An arginine near the start of a helix stands in the middle of the site considered here, on a four-helix bundle protein from Bacteroidota. Arginine offers a partner both a charged tip for salt bridges and hydrogen bonds and a long flank against which rings can lie.

The target sequence is: MNSPNYSPSFFRFEDLRVYQKSLDYFVWVHSAVQKFPQANSNALAKDFAETAMNIAGKIAEGSSKNKMQFIFHLKEAKTAIRQCVMFTSTAIKLGYFGAEQEEISRNYLMELTKMLGALIGSIQREHNPTHSSTGNRSEVDEEEDDPNTY

The starting binder is a nanobody, numbered sequentially rather than by an antibody scheme: EVQVVESGGGLVQPGGSLRLSCAASGFTFSDDDDDMAWYRQAPGNQHERVAIILFGVIKHYPDSVKGRFTISRDNAKNTGYLQMNSLKSEDTAVYYCARGVYDSSRNGFYYYWGQGTQVTVSS

Folding the sequences together gives this model.
């Protein structure tokens, strides 16, 4: 920490609440799909779990890129969220999920969607000079803690 | 070569204030979201992060300093700041600034560190 003039960023995405929540969702999905018939070979279970993991993966991958590429990857994470909504609905139609699993999955996905939207919006406002270039906001009143819960 | 230099440390009485500065040179930080963090280390202790700006927009503080310390930056001057108010003896430490940038030559995000500035809070 206090030795070299530089060091690689060690996993800066881990400070993002949305990344932490996306891992919680994956852990839930991983357990929930174990109830699918022949879960170890069930294509729906596999695809659902992989797509849930991709939410976190896109956040993590984008965190090492520049701002525009980060926003792109955050939008790809939102795409994975929409696919998880589809998988949730499919599991319900097949009778693999009941109302409890539907509620849990959808609540996670709604929260993740809101957190990613807020993060993307905050990054875009900072990137947009018109919003940040009025002069009176250049240094002061940057939002502290939980400005967007992300 | 990128250099990060802290300044503003010194001796202050309990309840006092200090403003640390973190000047960068060797490249201009871009509007693409440089991180900035302040760490401190007292003798015999591990490093503690006391403030961070992540992705240019997200600020975090641990409970030990929340409400007393404020991180900010002025991109036009390539300089960041840590305003420390209501200082306590337990805030005595060497304070280090780290400036994070995307480094295209290394294809990754890197933190560049200063040498530290001593803050001593003593009556």
């Amino acid at each position: 920490m206090n030795s070299p003039n530089y060091s690689p960023s060690f996993f800066r995405f881990e400070d993002l609440r949305v990344y932490q929540k996306s891992l919680d969702y994956f852990v839930w999905v991983h357990s929930a799909v174990q109830k699918f018939p022949q879960a170890n070979s069930n294509a729906l279970a596999k695809d659902f779990a992989e797509t849930a993991m991709n939410i976190a993966g896109k956040i993590a991958e984008g965190s090492s890129k520049n701002k525009m590429q980060f926003i792109f990857h955050l939008k790809e994470a939102k795409t994975a969220i929409r696919q998880c909504v589809m998988f949730t609905s499919t599991a319900i139609k097949l009778g693999y999920f009941g109302a409890e699993q539907e509620e849990i999955s959808r609540n996670y996905l709604m929260e993740l969607t809101k957190m990613l939207g807020a993060l993307i919006g905050s990054i875009q406002r900072e990137h947009n000079p018109t919003h940040s270039s009025t002069g009176n906001r250049s240094e002061v009143d940057e939002e502290e803690d939980d400005p967007n819960t992300y | 070569e990128v250099q990060v230099v802290e300044s503003g440390g010194g001796l202050v009485q309990p309840g006092g204030s200090l403003r640390l500065s973190c000047a960068a040179s060797g490249f201009t930080f871009s509007d693409d979201d440089d991180d900035m963090a302040w760490y401190r280390q007292a003798p015999g202790n591990q490093h503690e992060r006391v403030a961070i700006i992540l992705f240019g927009v997200i600020k975090h503080y641990p409970d030990s300093v929340k409400g007393r310390f404020t991180i900010s930056r002025d991109n036009a001057k390539n300089t960041g700041y840590l305003q420390m108010n209501s200082l306590k003896s337990e805030d005595t430490a060497v304070y280090y600034c780290a400036r994070g940038v995307y480094d295209s030559s290394r294809n990754g995000f890197y933190y560049y560190w200063g040498q530290g500035t001593q803050v001593t809070v003593s009556s």

All structures, and all judgments of whether a mutation strengthens or weakens binding, come from computation rather than experiment.

The arginine is the target's R12. In the starting model, the binder's D35 forms a salt bridge with it, while F55 in CDR2 and F109 in CDR3 rest against it. CDR3 also runs alongside the target's N-terminal loop. Each candidate is made from, and compared with, the best design so far, called the parent. All mutations are in the binder.

M36V, in CDR1, ranks better than the starting design. Neither the methionine nor the valine keeps a steady contact with the target, so the contacts do not explain the gain. The binder does shift on the target, and a shorter, branched side chain next to D35 may alter how the loop sits. This candidate becomes the parent.

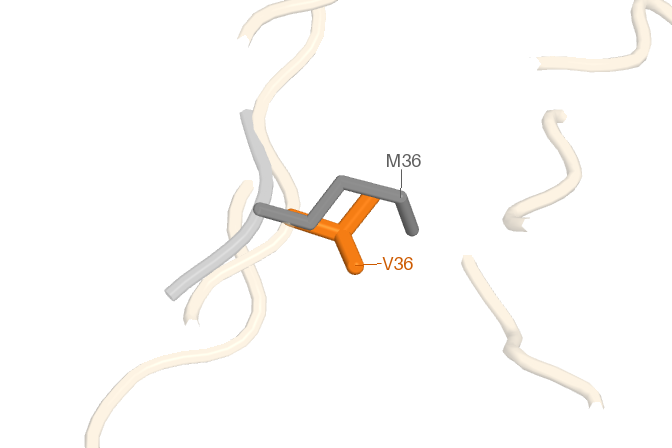
M36V, with no target residue near enough to draw; close-ups show the old side chain in gray, the new in orange and target residues in blue. Each close-up shows one of several predicted models, with close polar atoms joined by dashes; the text follows the consensus of the predictions, so the two can differ.

With Y102E/F109W, both in CDR3, predicted affinity falls sharply. In the parent, Y102 lies against the target's K65 and N66, and F109 against R12 and S64. The candidate cannot be placed reliably on the target. Glutamate might pair with lysine but lacks a ring's broad surface, and tryptophan may be too bulky beside R12. Either could be responsible.

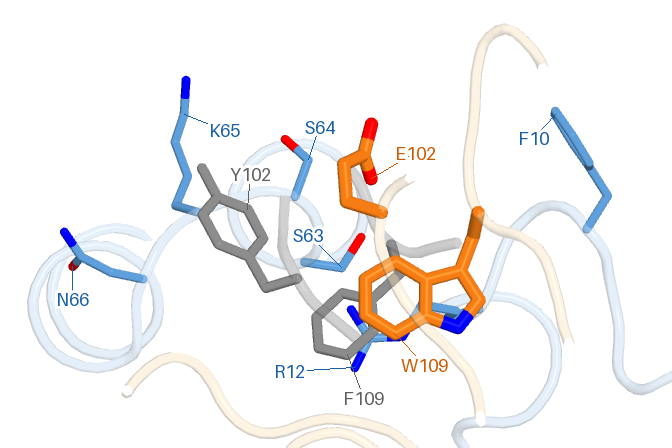
Y102E/F109W with target residues including R12, S64, K65 and N66.

The CDR2 pair I52L/L54H ranks far worse. I52 has no lasting contact in the parent, whereas L54 rests on the target's D15. No dependable complex emerges for the candidate. A polar histidine ring may be a poor substitute for leucine's nonpolar surface, although this comparison cannot separate the two mutations.

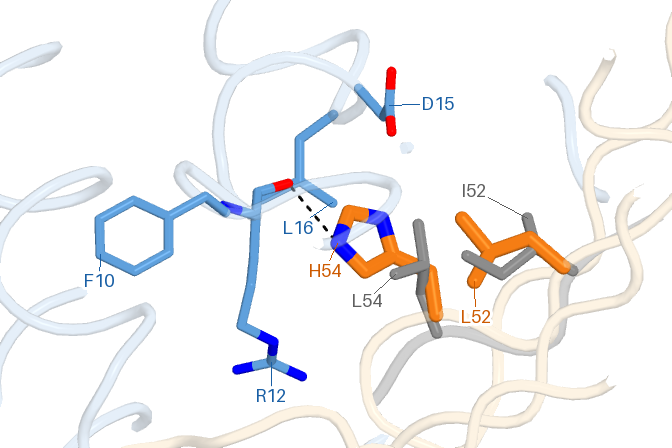
I52L/L54H beside the target's F10, R12, D15 and L16.

G108S/F109Y, in CDR3, sends computed binding far down. The parent's G108 grazes the target's S64, and F109 fits against both S64 and R12. Each mutation adds a hydroxyl group and a little bulk, and serine also restricts a backbone that glycine leaves flexible. Crowding near S64 is plausible, but the candidate's placement is too uncertain to show it.

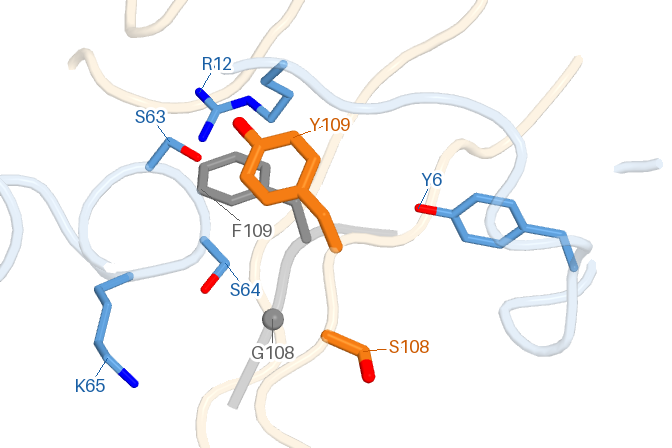
G108S/F109Y laid onto the parent's pose, near the target's R12, S63, S64 and K65.

G56D/Y112E, spanning CDR2 and CDR3, is strongly disfavored by the calculation. G56 lies just within reach of the target's E126, so an aspartate there could bring like charges together. Y112 has no stable contact in this parent, though it may support its own loop. Without a credible model of the new complex, both readings remain conjecture.

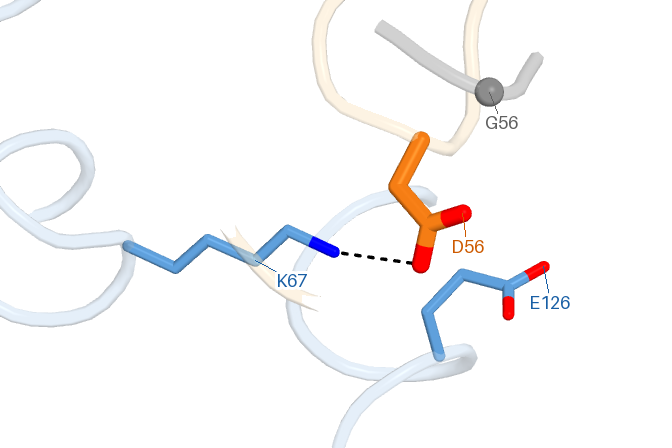
G56D with the target's K67 and E126.

N107W, a single mutation in CDR3, ranks worse. Neither asparagine nor tryptophan engages the target steadily here, and the contacts give no reason for the loss. The large ring adds hydrophobic surface without finding a partner for it.

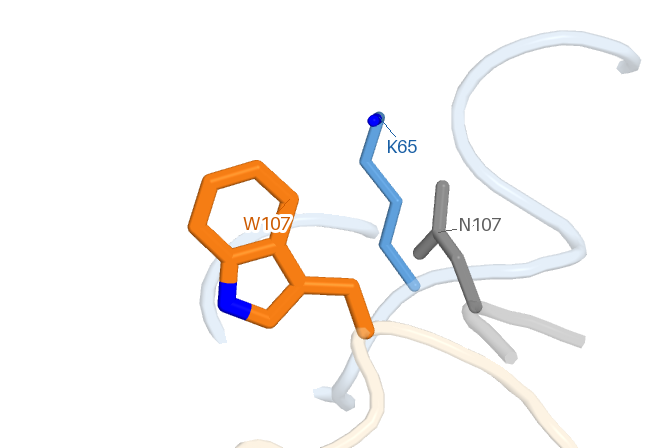
N107W near the target's K65.

For F55E/K59R, in CDR2, predicted affinity falls steeply. The parent's F55 nestles among the target's R12, L16, S63 and F70, while K59 only brushes P147. The candidate has no well-defined binding position. Glutamate would have to shed water to sit beside leucine and phenylalanine, a cost that the nearby arginine may not repay. That makes F55E the likelier cause, though it is not tested alone.

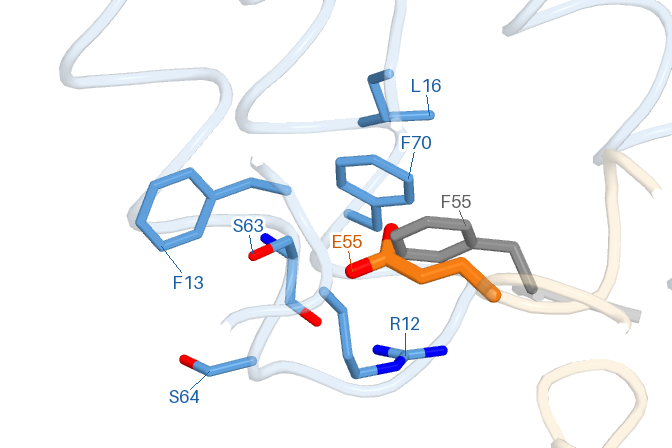
F55E superimposed on the parent's pose, among target residues including R12, L16, S63 and F70.

D35Q, in CDR1, ranks far worse. The aspartate forms the salt bridge with the target's R12, and with glutamine the calculation finds no convincing complex. Glutamine can still make hydrogen bonds, but it is longer and uncharged. Since nothing else changes, the result suggests that R12 calls for a well-placed negative charge, and that polarity alone is not enough.

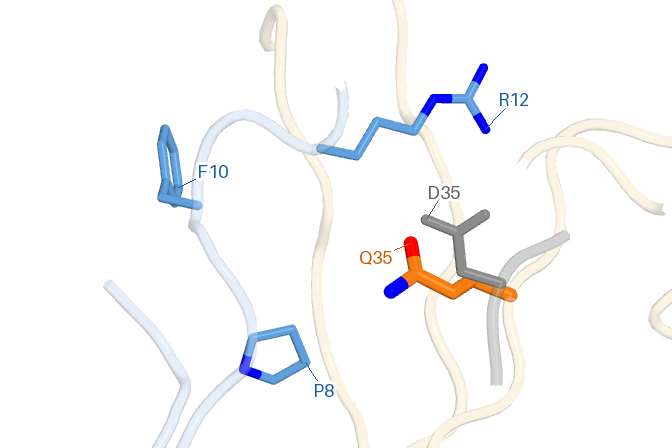
D35Q with the target's P8, F10 and R12.

Computed binding goes down a long way with Y111G, in CDR3. The tyrosine makes only glancing contact with the target's R12 in this parent, too little to explain such a loss, and the candidate cannot be positioned with confidence. Replacing a large ring with glycine may leave a gap and loosen the loop that carries F109.

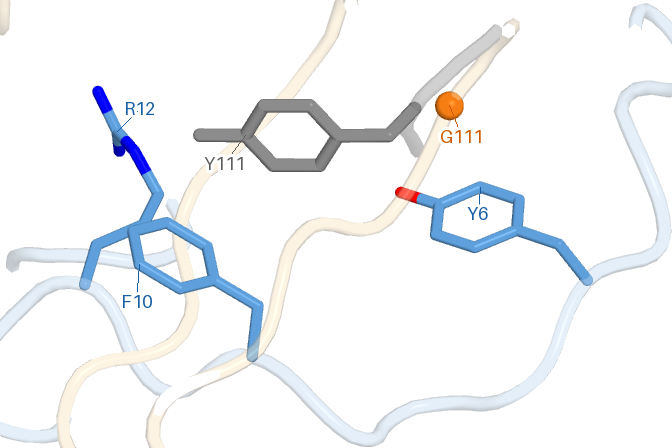
Y111G laid onto the parent's pose, with the target's Y6, F10 and R12.

S104E/Y110D, also in CDR3, is favored by the calculation. Neither position holds a steady target contact before or after, and the differences appear in CDR2. The binder's I52 now meets the target's P8, and F55 reaches K65 and N66, while L54 leaves D15 and F55 leaves L16. The added acidic residues seem to act indirectly, perhaps by reshaping CDR3, and neither can take the credit alone. Both join M36V in the new parent.

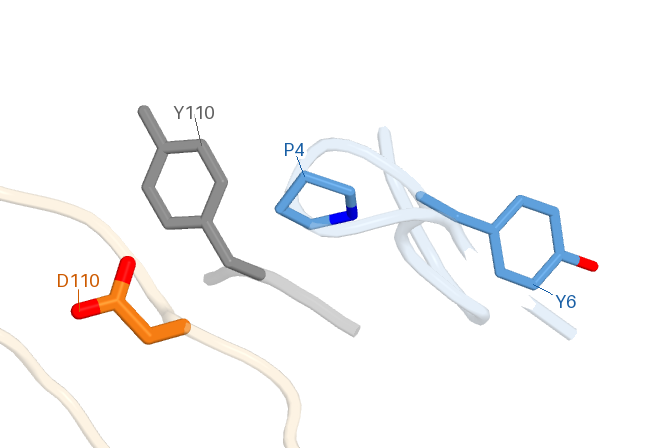
Y110D near the target's P4 and Y6.

The CDR3 candidate N107W/F109E ranks far worse than this parent. N107 skims the target's S64 and K65, and F109 presses against R12 and S64; no trustworthy arrangement is found after mutation. N107W already ranked worse by itself in the previous parent. The larger loss here hints that a negative charge cannot replace the ring at 109, even next to an arginine.

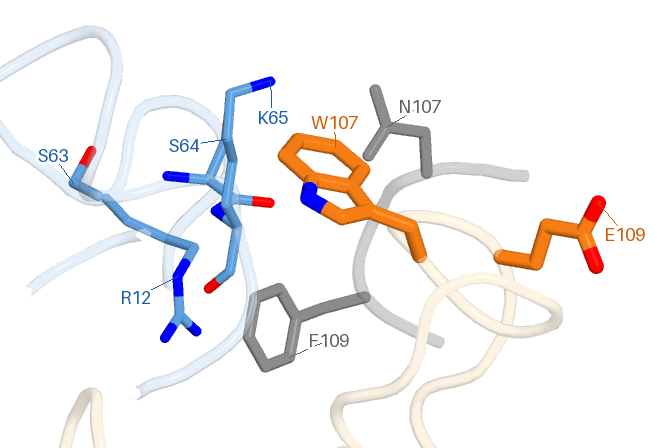
N107W/F109E overlaid on the parent's pose, with the target's R12, S63, S64 and K65.

Y111T, in CDR3, brings a large fall in predicted affinity. In the current parent, the tyrosine lies over the target's S7 and P8 and hydrogen-bonds to R12. Threonine keeps only the contact with P8, and the binder's A37, R49 and I52 all lose their hold on that proline. In CDR1, D32 gains contacts with the target's N66 and K67, but D34 comes close to the like-charged E126. Threonine has a hydroxyl too, yet it apparently lacks the reach to link the N-terminal loop with R12.

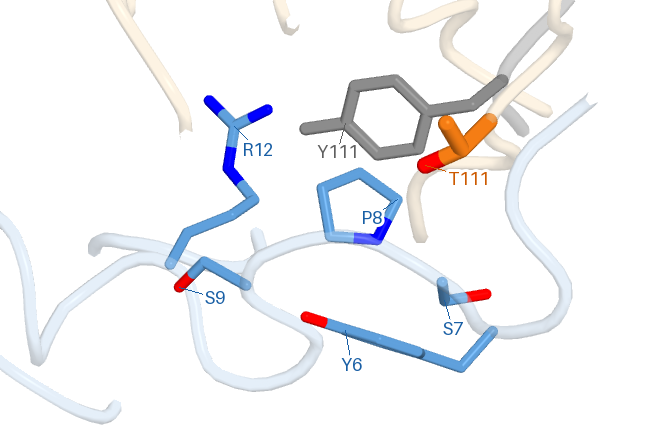
Y111T with the target's Y6, S7, P8, S9 and R12.

The calculation strongly disfavors S30D/F55L, in CDR1 and CDR2. S30 has no regular partner on the target. F55, by contrast, is surrounded by the target's R12, S63, K65, N66, K67 and F70, with a backbone hydrogen bond to K67. Leucine is hydrophobic but smaller and not flat, so it may fill this hollow poorly. The candidate yields no reliable complex, however, and another aspartate in an already acidic CDR1 could also contribute.

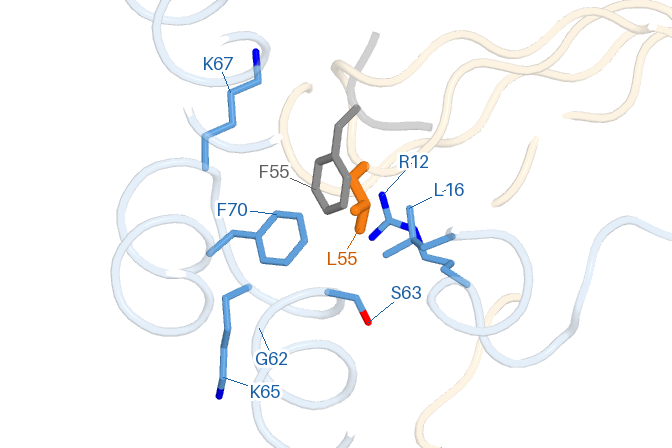
F55L among target residues including R12, S63, K65, K67 and F70.

With D31S/I52L, in CDR1 and CDR2, predicted affinity rises. Serine at 31 keeps the backbone hydrogen bond to the target's K67 and adds a hydrogen bond to H127, a natural partner for a small hydroxyl. Residue 52 moves from the target's P8 to D15, and the binder's V57 gains contact with Y150. Both mutations change contacts, so their shares are unknown, and both pass into the new parent. The tolerance of I52L here also points to L54H as the likelier fault in the earlier pair.

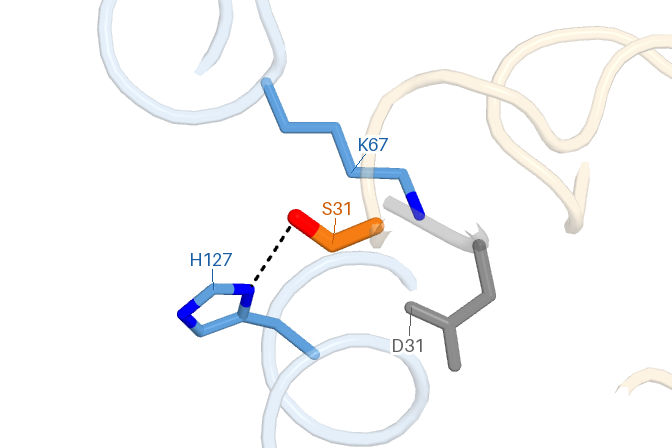
D31S with the target's K67 and H127.

A37G/F109M, in CDR1 and CDR3, ranks far worse. Glycine removes the methyl group that rests on the target's P8. Methionine stays against R12 and trades K65 for packing and a backbone hydrogen bond with F10. The binder shifts, bringing L54 onto the target's D15 and L16, and F55 onto L16, while parting R49 from P8, L54 from R12, and F55 from its packing against K67. The new contacts apparently fail to make up for the old, and either mutation could drive the shift.

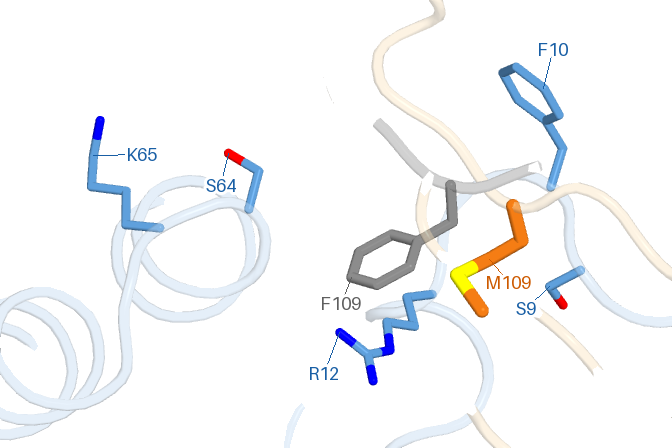
F109M with the target's S9, F10, R12, S64 and K65.

Computed binding goes down sharply for I58V/Y111R, in CDR2 and CDR3. The shorter valine keeps the target's L16 and Y150 but no longer reaches L119. Arginine at 111 merely grazes S9, giving up the tyrosine's contacts with S7, P8 and R12, and its charge may be unwelcome near R12. The binder's A37 and R49 lose P8, and F55 exchanges packing on K67 for L16. The resemblance to Y111T suggests that losing the tyrosine accounts for much of the result.

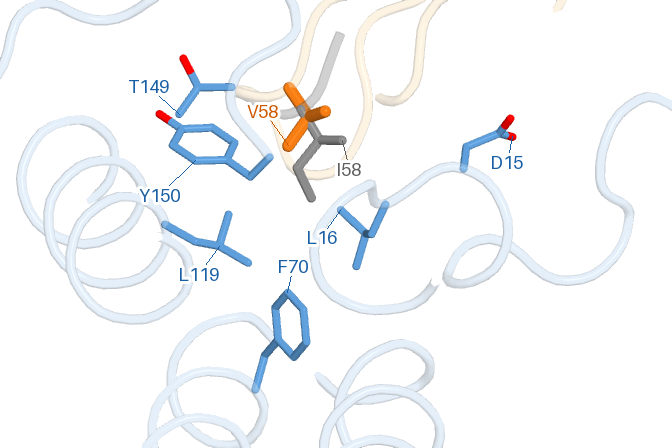
I58V among target residues including L16, L119 and Y150.

L54S, in CDR2, is heavily disfavored by the calculation. Leucine lies against the target's S9 and R12, whereas serine scarcely reaches R12. The binder's S31 also loses its bond to K67, L52 leaves D15, and F55 leaves S63. New contacts, from D33 to the target's N66 and K67 and from Y111 to S9, do not compensate. As with histidine, a polar side chain seems unable to supply the nonpolar bulk this position needs.

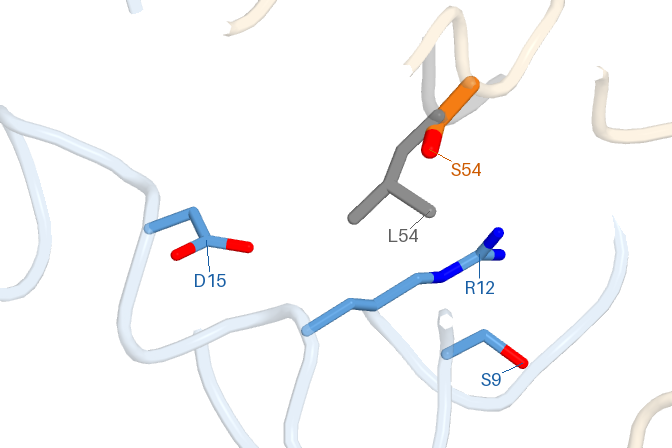
L54S with the target's S9, R12 and D15.

The best design overall carries D31S/M36V/I52L/S104E/Y110D. It ranks far better than the start, and its interface is predicted with moderate confidence.

Its sequence is: EVQVVESGGGLVQPGGSLRLSCAASGFTFSSDDDDVAWYRQAPGNQHERVALILFGVIKHYPDSVKGRFTISRDNAKNTGYLQMNSLKSEDTAVYYCARGVYDESRNGFDYYWGQGTQVTVSS

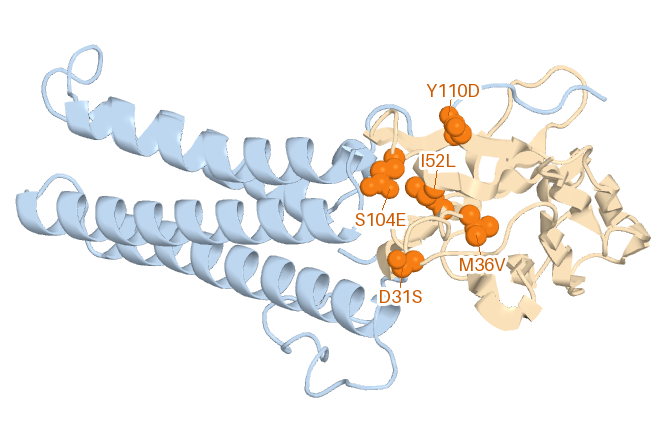
The whole final complex, with the target in pale blue, the binder in pale orange and side chains that differ from the start as orange spheres.

The predictions favor a binder that meets both the charge and the flank of the target's R12. That means an aspartate at 35 for the salt bridge, a leucine at 54 for nonpolar packing, and a tyrosine at 111 that also covers the target's S7 and P8. Single mutations support each of these choices. Phenylalanines at 55 and 109 complete the enclosure, and every candidate that replaces either ranks far worse, although always with a second mutation present. Around this core, the binder's A37 rests on the target's P8, and I58 reaches the hydrophobic L16, L119 and Y150.

The computed gains come from positions that do not themselves contact R12: valine at 36, acidic residues at 104 and 110 together, and serine at 31 together with leucine at 52. The predictions argue against neutralizing D35, shrinking L54 or Y111, and putting tryptophan at 107. Less conclusively, they also argue against placing an acid near the target's E126 or exchanging a well-packed ring for a charge, even when an opposite charge lies close by.